# Designing an antibody Fv against a DUF86 protein

The target is a DUF86 domain-containing protein from Euryarchaeota, possibly just one domain of it.

Target sequence: MDVLNNIVTSLDDLISAIENDGSCKEKQVGFTKSIEMAWEAYSKGKIDTKIAALPKVMYIYATQELPKEIENQDLSKVLRDLKQFKNTMKHAVEPSYK

Starting Fv: VH: QVQLVQSGAEVKKPGSSVKVSCKASGGSFSSFDYHWVRQAPGQGLEYLGYIILHAGFINYNEKFKGRVTITADKSTSTAYMELSSLRSEDTAVYYCARGTDDDPANPFYYWGQGTMVTVSS VL: DVVMTQSPLSLPVTLGQPASISCRSSQSVELLKGINELYWFQQRPGQSPRRLIYKASNRDSGVPDRFSGSGSGTDFTLKISRVEAEDVGVYYCMQGARPTSTFGQGTKLEIK

A model of the two together, with the target as the first chain:
Amino acid sequence: MDVLNNIVTSLDDLISAIENDGSCKEKQVGFTKSIEMAWEAYSKGKIDTKIAALPKVMYIYATQELPKEIENQDLSKVLRDLKQFKNTMKHAVEPSYK
Amino acid sequence: QVQLVQSGAEVKKPGSSVKVSCKASGGSFSSFDYHWVRQAPGQGLEYLGYIILHAGFINYNEKFKGRVTITADKSTSTAYMELSSLRSEDTAVYYCARGTDDDPANPFYYWGQGTMVTVSS
Amino acid sequence: DVVMTQSPLSLPVTLGQPASISCRSSQSVELLKGINELYWFQQRPGQSPRRLIYKASNRDSGVPDRFSGSGSGTDFTLKISRVEAEDVGVYYCMQGARPTSTFGQGTKLEIK
Repeated sequence: MDVLNNIVTSLDDLISAIENDGSCKEKQVGFTKSIEMAWEAYSKGKIDTKIAALPKVMYIYATQELPKEIENQDLSKVLRDLKQFKNTMKHAVEPSYK
Repeated sequence: QVQLVQSGAEVKKPGSSVKVSCKASGGSFSSFDYHWVRQAPGQGLEYLGYIILHAGFINYNEKFKGRVTITADKSTSTAYMELSSLRSEDTAVYYCARGTDDDPANPFYYWGQGTMVTVSS
Repeated sequence: DVVMTQSPLSLPVTLGQPASISCRSSQSVELLKGINELYWFQQRPGQSPRRLIYKASNRDSGVPDRFSGSGSGTDFTLKISRVEAEDVGVYYCMQGARPTSTFGQGTKLEIK
């Protein structure tokens, strides 16, 4: 559970950095690391496999696409995608899905 | 148990659009990822894109350069793939697929029966 | 995109004999240490694809134990220990480690 909270916190920090001044590389690295830690915890059986889809999707995007999009300055797309991931994380940590 | 039932075969002219439906039964529609794949006659499988319904997250194969649109209607448990600006090379069987019941991220376990789309002048 | 290359593309096999299909990726499909996003499918004549193997080596429920997958990184193998008549069809590997999944060209297995 704390690994999921770390994802949400680092995601919020990255979103805020983009919204406020666009100086976001350090926050992007922090977000990517939080995703890597979640995937490491998953591989060691420390988190529920039913939420694996969320870390996997975020892991692929965070490690492979997000750095390229930030480097290419496509920040409006990045912000849109990150807000979608934030909404996803809210649903993943709630007691039930509907 | 789980079935993915696709819309029927279509014959289209070049330059038009086609929208293929994939109706899911069994299990919760919104909990799963839906993927789209096509297969030209006598050819292999080619990936089009996916939608993750509970996240509202969509990704497309860049090869199609905005010609593919993937949507869903939760009220009818139906996923859709629309391909625009059709060319003869788009003649193929179009498939939808879904992950397993116990791990939604474990892709391509359930497959629809396929929808033949023929594009001829 | 990650290019998936299968060999052989045509595989005539005598009933009861083993078969082996190779799949090589242009980049590693290991998403995390020990987790290879590599999948095998069977497509019988006139049917939709059927998944056989997920994450390189895990056999799906209902898939006969004569099918096995192995490999890591960029090199993967699907083996059929004793080919039966129902195994006729085309076999595809696929990677799921990138935003766009990609398939091998297919290997057509036939009984000779």

The site is mostly helical, with hydrophobic residues such as Trp39, Val57 and Ile60 alongside charged Lys56 and Glu65. Structures and outcomes alike are computed, with each substitution's effect inferred from a modelled interface rather than measured.

Binder residues are marked VH or VL, unmarked residues are the target's, and each chain is numbered sequentially. Every trial modifies the template, the best design so far, and is compared with it. Only improvements are carried forward.

## Trial 1: VL Gly96Ile

VL Gly96, in CDR-L3, grazes Lys56 and Ile60. Does isoleucine weaken or strengthen predicted binding?

Prediction: It weakens it. The variant cannot be placed reliably on the target, perhaps because a branched side chain lacks room here.

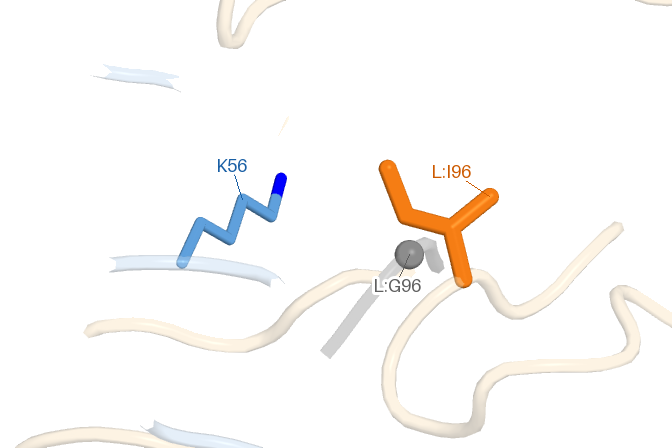
VL Gly96Ile beside Lys56, with the old residue gray, the new one orange and the target blue. The close-ups each come from a single predicted structure, whose polar contacts are dashed; the text follows the consensus of the predictions, so the two can differ.

## Trial 2: VL Ala97Phe

VL Ala97, in CDR-L3, makes a backbone hydrogen bond with Gln64. What is the call on phenylalanine: keep, cut or indifferent?

Prediction: Cut; modelled binding worsens. No dependable pose emerges, though the ring may crowd the loop away from Gln64.

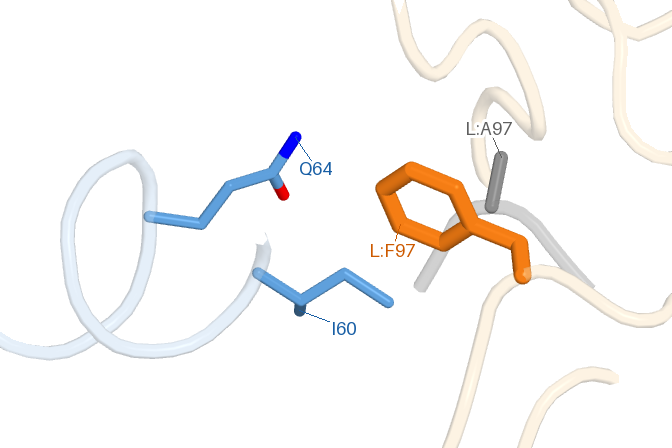
VL Ala97Phe with Ile60 and Gln64.

## Trial 3: VH Ile52Tyr

VH Ile52, in CDR-H2, rests against Val57. Does tyrosine make the Fv bind better?

Prediction: Yes, computed binding goes up, and tyrosine enters the template. It touches Pro55, Val57 and Met58, while VH Phe57 gains contact with Met58 and Tyr61. A broad ring probably covers this hydrophobic patch more fully.

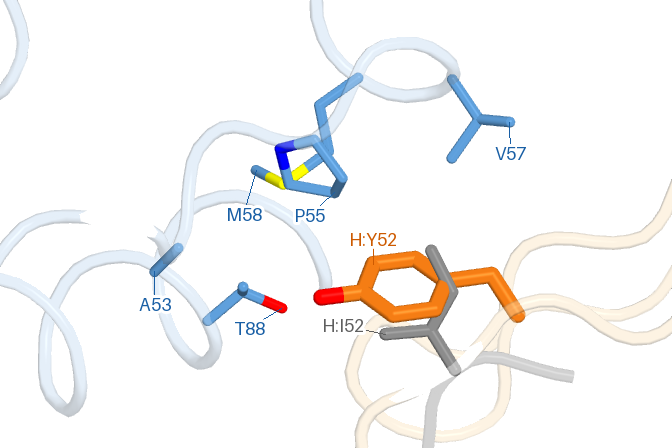
VH Ile52Tyr with Pro55, Val57 and Met58.

## Trial 4: VL Pro99Gln

VL Pro99, in CDR-L3, lies against Ile60 and Glu65. What affinity change is expected with glutamine?

Prediction: None to speak of, so proline stays. Glutamine meets the same residues, suggesting that proline's rigid ring is dispensable.

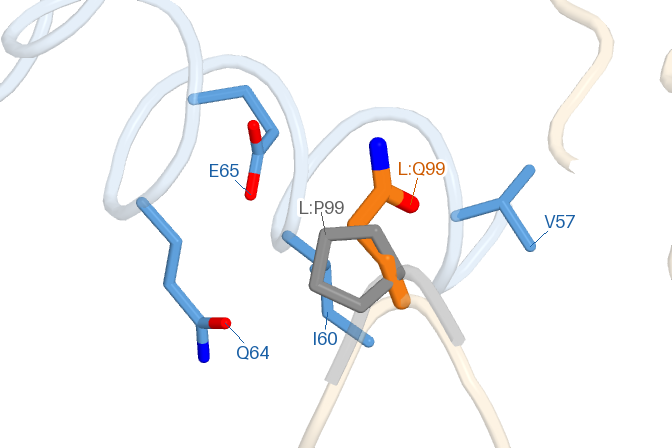
VL Pro99Gln with Ile60 and Glu65.

## Trial 5: VL Glu37Asn

VL Glu37, in CDR-L1, sits against Lys56 and forms a salt bridge with it. How does asparagine look for binding?

Prediction: Very poor; modelled binding deteriorates sharply. The binding arrangement becomes uncertain, plausibly because a shorter, neutral side chain cannot pair with the lysine's charge.

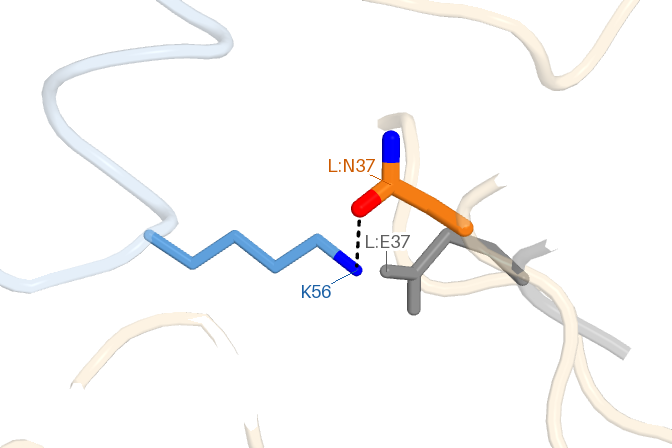
VL Glu37Asn with Lys56.

## Trial 6: VH Tyr52Arg and VL Gly96Tyr

VH Tyr52 covers Pro55, Val57 and Met58, and in this template VL Gly96 has a backbone hydrogen bond with Lys56. With arginine and tyrosine in their respective places, is the variant better, worse or tied?

Prediction: Far worse, with no trustworthy pose. Charge on a hydrophobic patch and bulk in place of glycine could each hurt, but this trial cannot separate them.

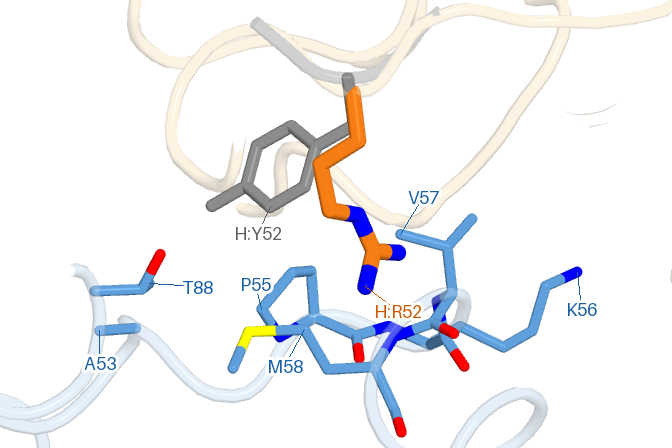
VH Tyr52Arg, overlaid on the template's pose, with Pro55, Val57 and Met58.

## Trial 7: VL Leu31Val

VL Leu31, in CDR-L1, nestles among Lys56, Tyr59 and Ile60. Does valine weaken or strengthen predicted binding?

Prediction: It weakens it greatly, leaving the Fv's placement unresolved. Valine is also hydrophobic, but it is shorter and branches nearer the backbone, so reach and shape probably matter.

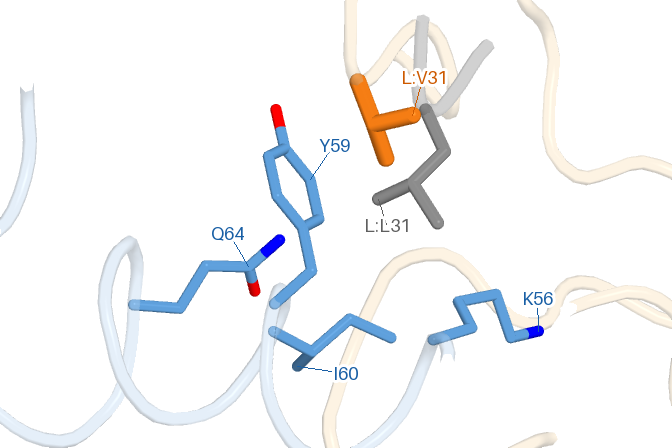
VL Leu31Val with Lys56, Tyr59 and Ile60.

## Trial 8: VH Tyr52Trp

VH Tyr52 lies across Pro55, Val57 and Met58. What is the call on tryptophan: keep, cut or indifferent?

Prediction: Indifferent; computed binding is about level, and tyrosine stays. Tryptophan retains those contacts and adds Phe85, while VH His54 loses His91. Either aromatic seems sufficient for this patch.

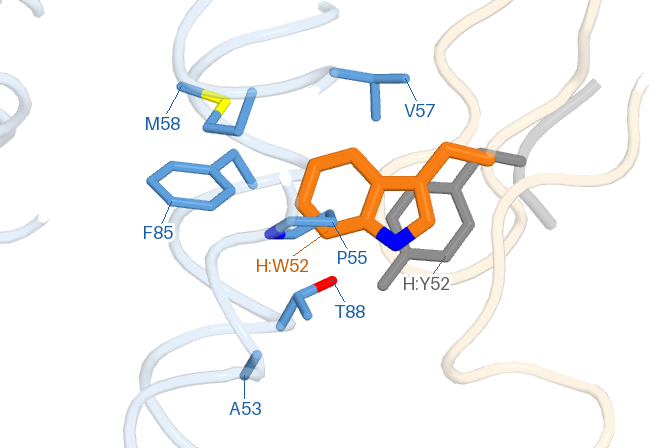
VH Tyr52Trp with Pro55, Val57, Met58 and Phe85.

## Trial 9: VL Glu37Leu

VL Glu37 is salt-bridged to Lys56. Does leucine make the Fv bind better?

Prediction: No, it is expected to bind far worse, and its pose is unreliable. Polar and hydrophobic neutral replacements both fare badly, which points to the negative charge as the important feature.

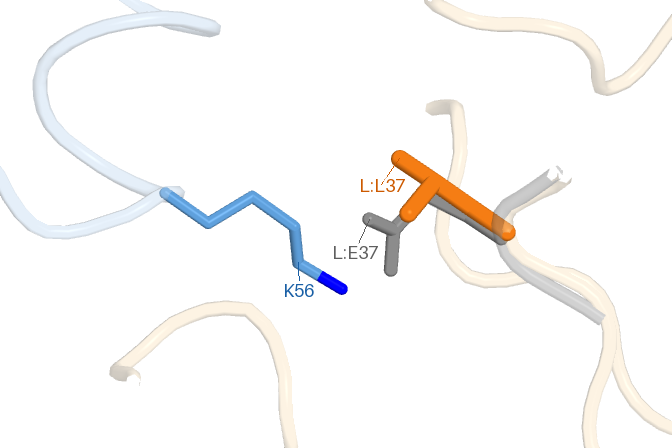
VL Glu37Leu, overlaid on the template's pose, with Lys56.

## Trial 10: VH Phe57Arg

VH Phe57, in CDR-H2, touches Met58, Tyr61, Asp81 and Phe85. What affinity change is expected with arginine?

Prediction: An increase, so arginine joins the template. It still lies along Met58 and Tyr61 and adds salt bridges with Glu65 and Asp81. These apparently outweigh any repulsion from nearby Lys77.

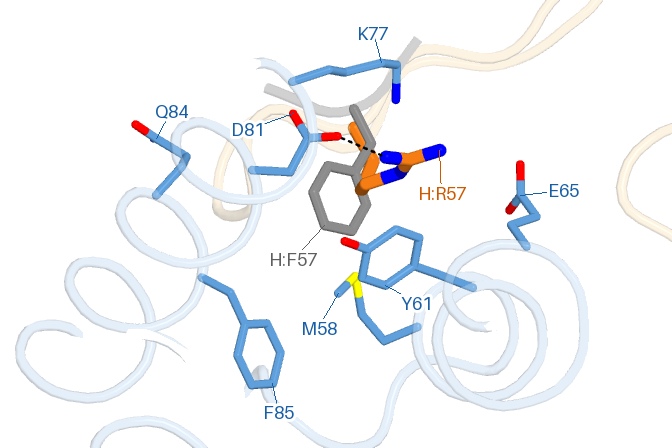
VH Phe57Arg with Met58, Tyr61, Glu65, Lys77 and Asp81.

## Trial 11: VH Ser31Met and VH His54Leu

VH Ser31, in CDR-H1, has no consistent target contact. VH His54, in CDR-H2, touches Thr88 and shares a backbone hydrogen bond with it. How do methionine and leucine, respectively, look for binding?

Prediction: Promising; modelled binding improves, and both enter the template. Methionine finds no lasting partner, and leucine preserves both Thr88 interactions. The contacts do not explain the gain, and neither substitution can be credited alone.

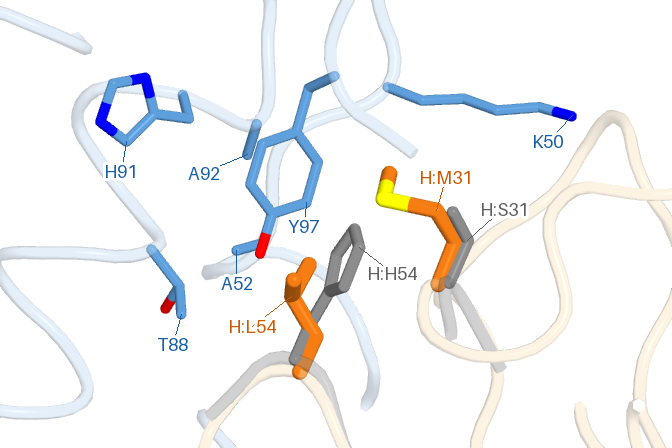
VH Ser31Met and VH His54Leu with Lys50, Thr88, His91 and Tyr97.

## Trial 12: VH Tyr50Glu

VH Tyr50, in CDR-H2, leans on Val57. Is the glutamate variant better, worse or tied?

Prediction: Far worse. Glutamate makes no stable contact, and the losses spread: VH Asp33 parts from Val57, VH Tyr52 from Met58 and VH Ala105 from Trp39. The ring likely supports the surrounding interface, whereas a carboxylate is a poor neighbour for valine.

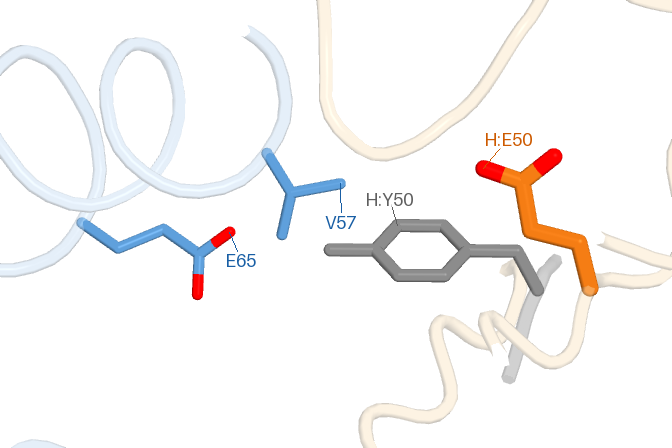
VH Tyr50Glu with Val57 and Glu65.

## Trial 13: VH Phe32Leu

VH Phe32, in CDR-H1, has no regular partner on the target. Does leucine weaken or strengthen predicted binding?

Prediction: Neither; it stays about the same. Leucine is similarly unengaged, which probably explains the tolerance.

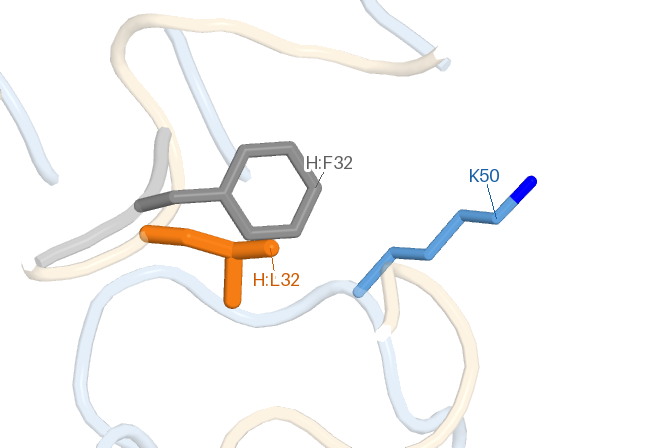
VH Phe32Leu with Lys50.

## Trial 14: VH Leu53Thr

VH Leu53, in CDR-H2, only brushes Gln84. What is the call on threonine: keep, cut or indifferent?

Prediction: Indifferent; computed binding is essentially flat, and leucine stays. Threonine has no persistent contact. VH Ala55 gains a backbone hydrogen bond with Gln84 but loses Met58, and VL Leu31 loses Ile60, shifts that may offset one another.

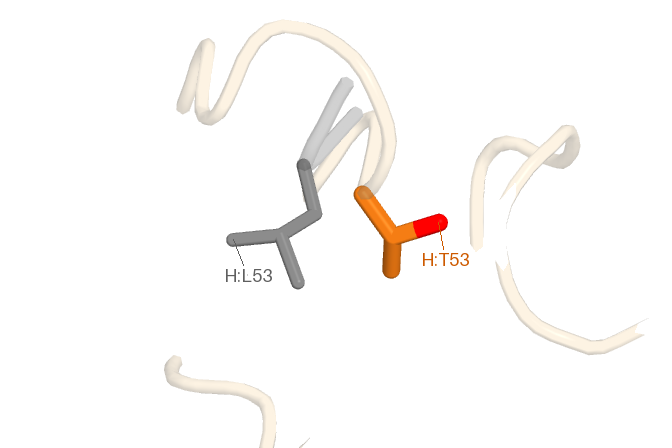
VH Leu53Thr, with no target residue near enough to draw.

## Trial 15: VH Arg57Ile

VH Arg57 now touches Tyr61 and pairs with Glu65 and Asp81, close to Lys77. Does isoleucine make the Fv bind better?

Prediction: No, it is expected to bind worse. Isoleucine contacts Met58 and Tyr61 but forms no salt bridges, and VH Ala55 loses Met58. As with phenylalanine, hydrophobic contact alone seems to offer less than arginine's charge pairing.

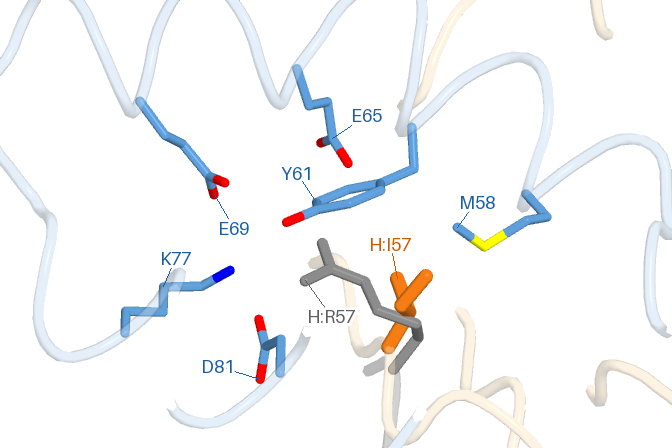
VH Arg57Ile with Met58, Tyr61, Glu65 and Asp81.

## Trial 16: VL Arg98Phe

VL Arg98, in CDR-L3, skims Ile60 and Gln64. What affinity change is expected with phenylalanine?

Prediction: A large decrease, with no reliable model of the complex. Such light contacts do not explain the drop; arginine may help shape the loop.

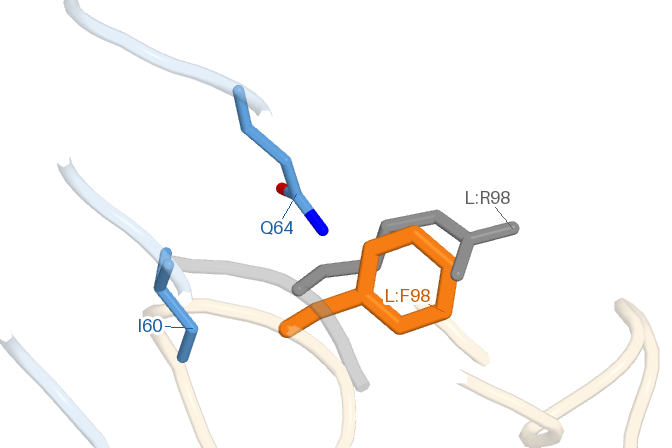
VL Arg98Phe with Ile60 and Gln64.

## Trial 17: VH Asp33Leu

VH Asp33, in CDR-H1, sits against Val57. How does leucine look for binding?

Prediction: Promising; modelled binding improves, and leucine joins the template. It still touches Val57, probably suiting that nonpolar side chain better than an acid does. VH Tyr52 shifts from Pro55 and Met58 to Ala53 and Leu54, hydrogen-bonding to the latter's backbone, while VH Tyr50 loses Val57.

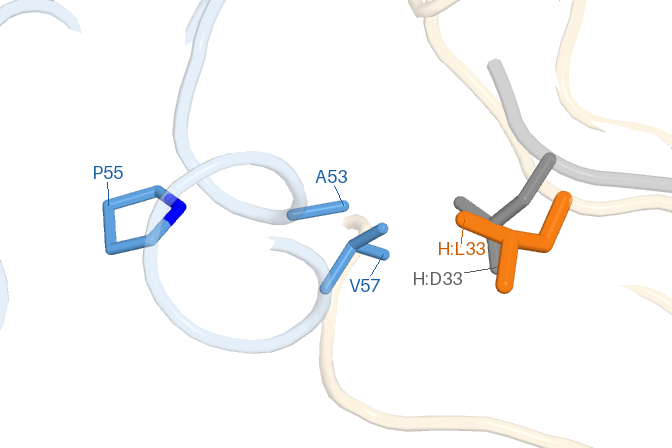
VH Asp33Leu with Ala53, Pro55 and Val57.

## The best design

The best design carries VH Ser31Met, Asp33Leu, Ile52Tyr, His54Leu and Phe57Arg, with VL unchanged. It is predicted to bind far better than the starting Fv, and its interface is modelled with confidence.

Final Fv: VH: QVQLVQSGAEVKKPGSSVKVSCKASGGSFSMFLYHWVRQAPGQGLEYLGYIYLLAGRINYNEKFKGRVTITADKSTSTAYMELSSLRSEDTAVYYCARGTDDDPANPFYYWGQGTMVTVSS VL: DVVMTQSPLSLPVTLGQPASISCRSSQSVELLKGINELYWFQQRPGQSPRRLIYKASNRDSGVPDRFSGSGSGTDFTLKISRVEAEDVGVYYCMQGARPTSTFGQGTKLEIK

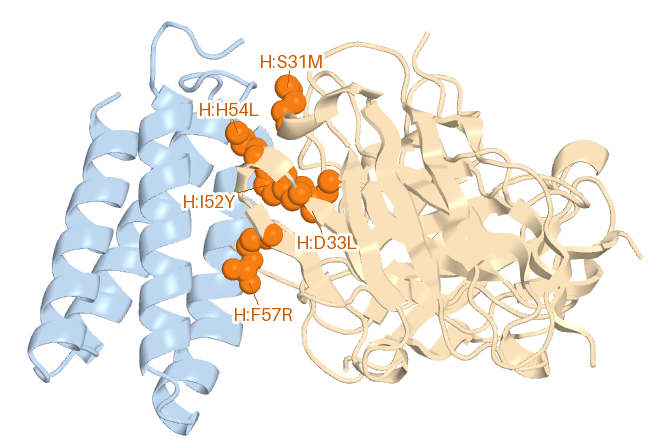
The final complex, with the target pale blue, the Fv pale orange and the substituted side chains as orange spheres.

## What this target wants

Around Val57, the predictions favor leucine over aspartate at VH 33, tyrosine over glutamate at VH 50, and tyrosine or tryptophan at VH 52. At VH 57 they favor arginine, which in the final model pairs with Glu65 and touches Phe85. VH Met31, there touching Lys50, and VH Leu54, against Thr88 and Tyr97, are supported only as a pair.

On VL, they favor glutamate at 37 to meet Lys56, leucine at 31 against Trp39, Tyr59 and Ile60, small residues at 96 and 97, and arginine at 98. VH 32, VH 53 and VL 99 tolerate the substitutions tried.

The predictions argue against neutralizing VL 37 or VH 57, shortening VL 31, putting large hydrophobic residues at VL 96 to 98, or placing acids against Val57.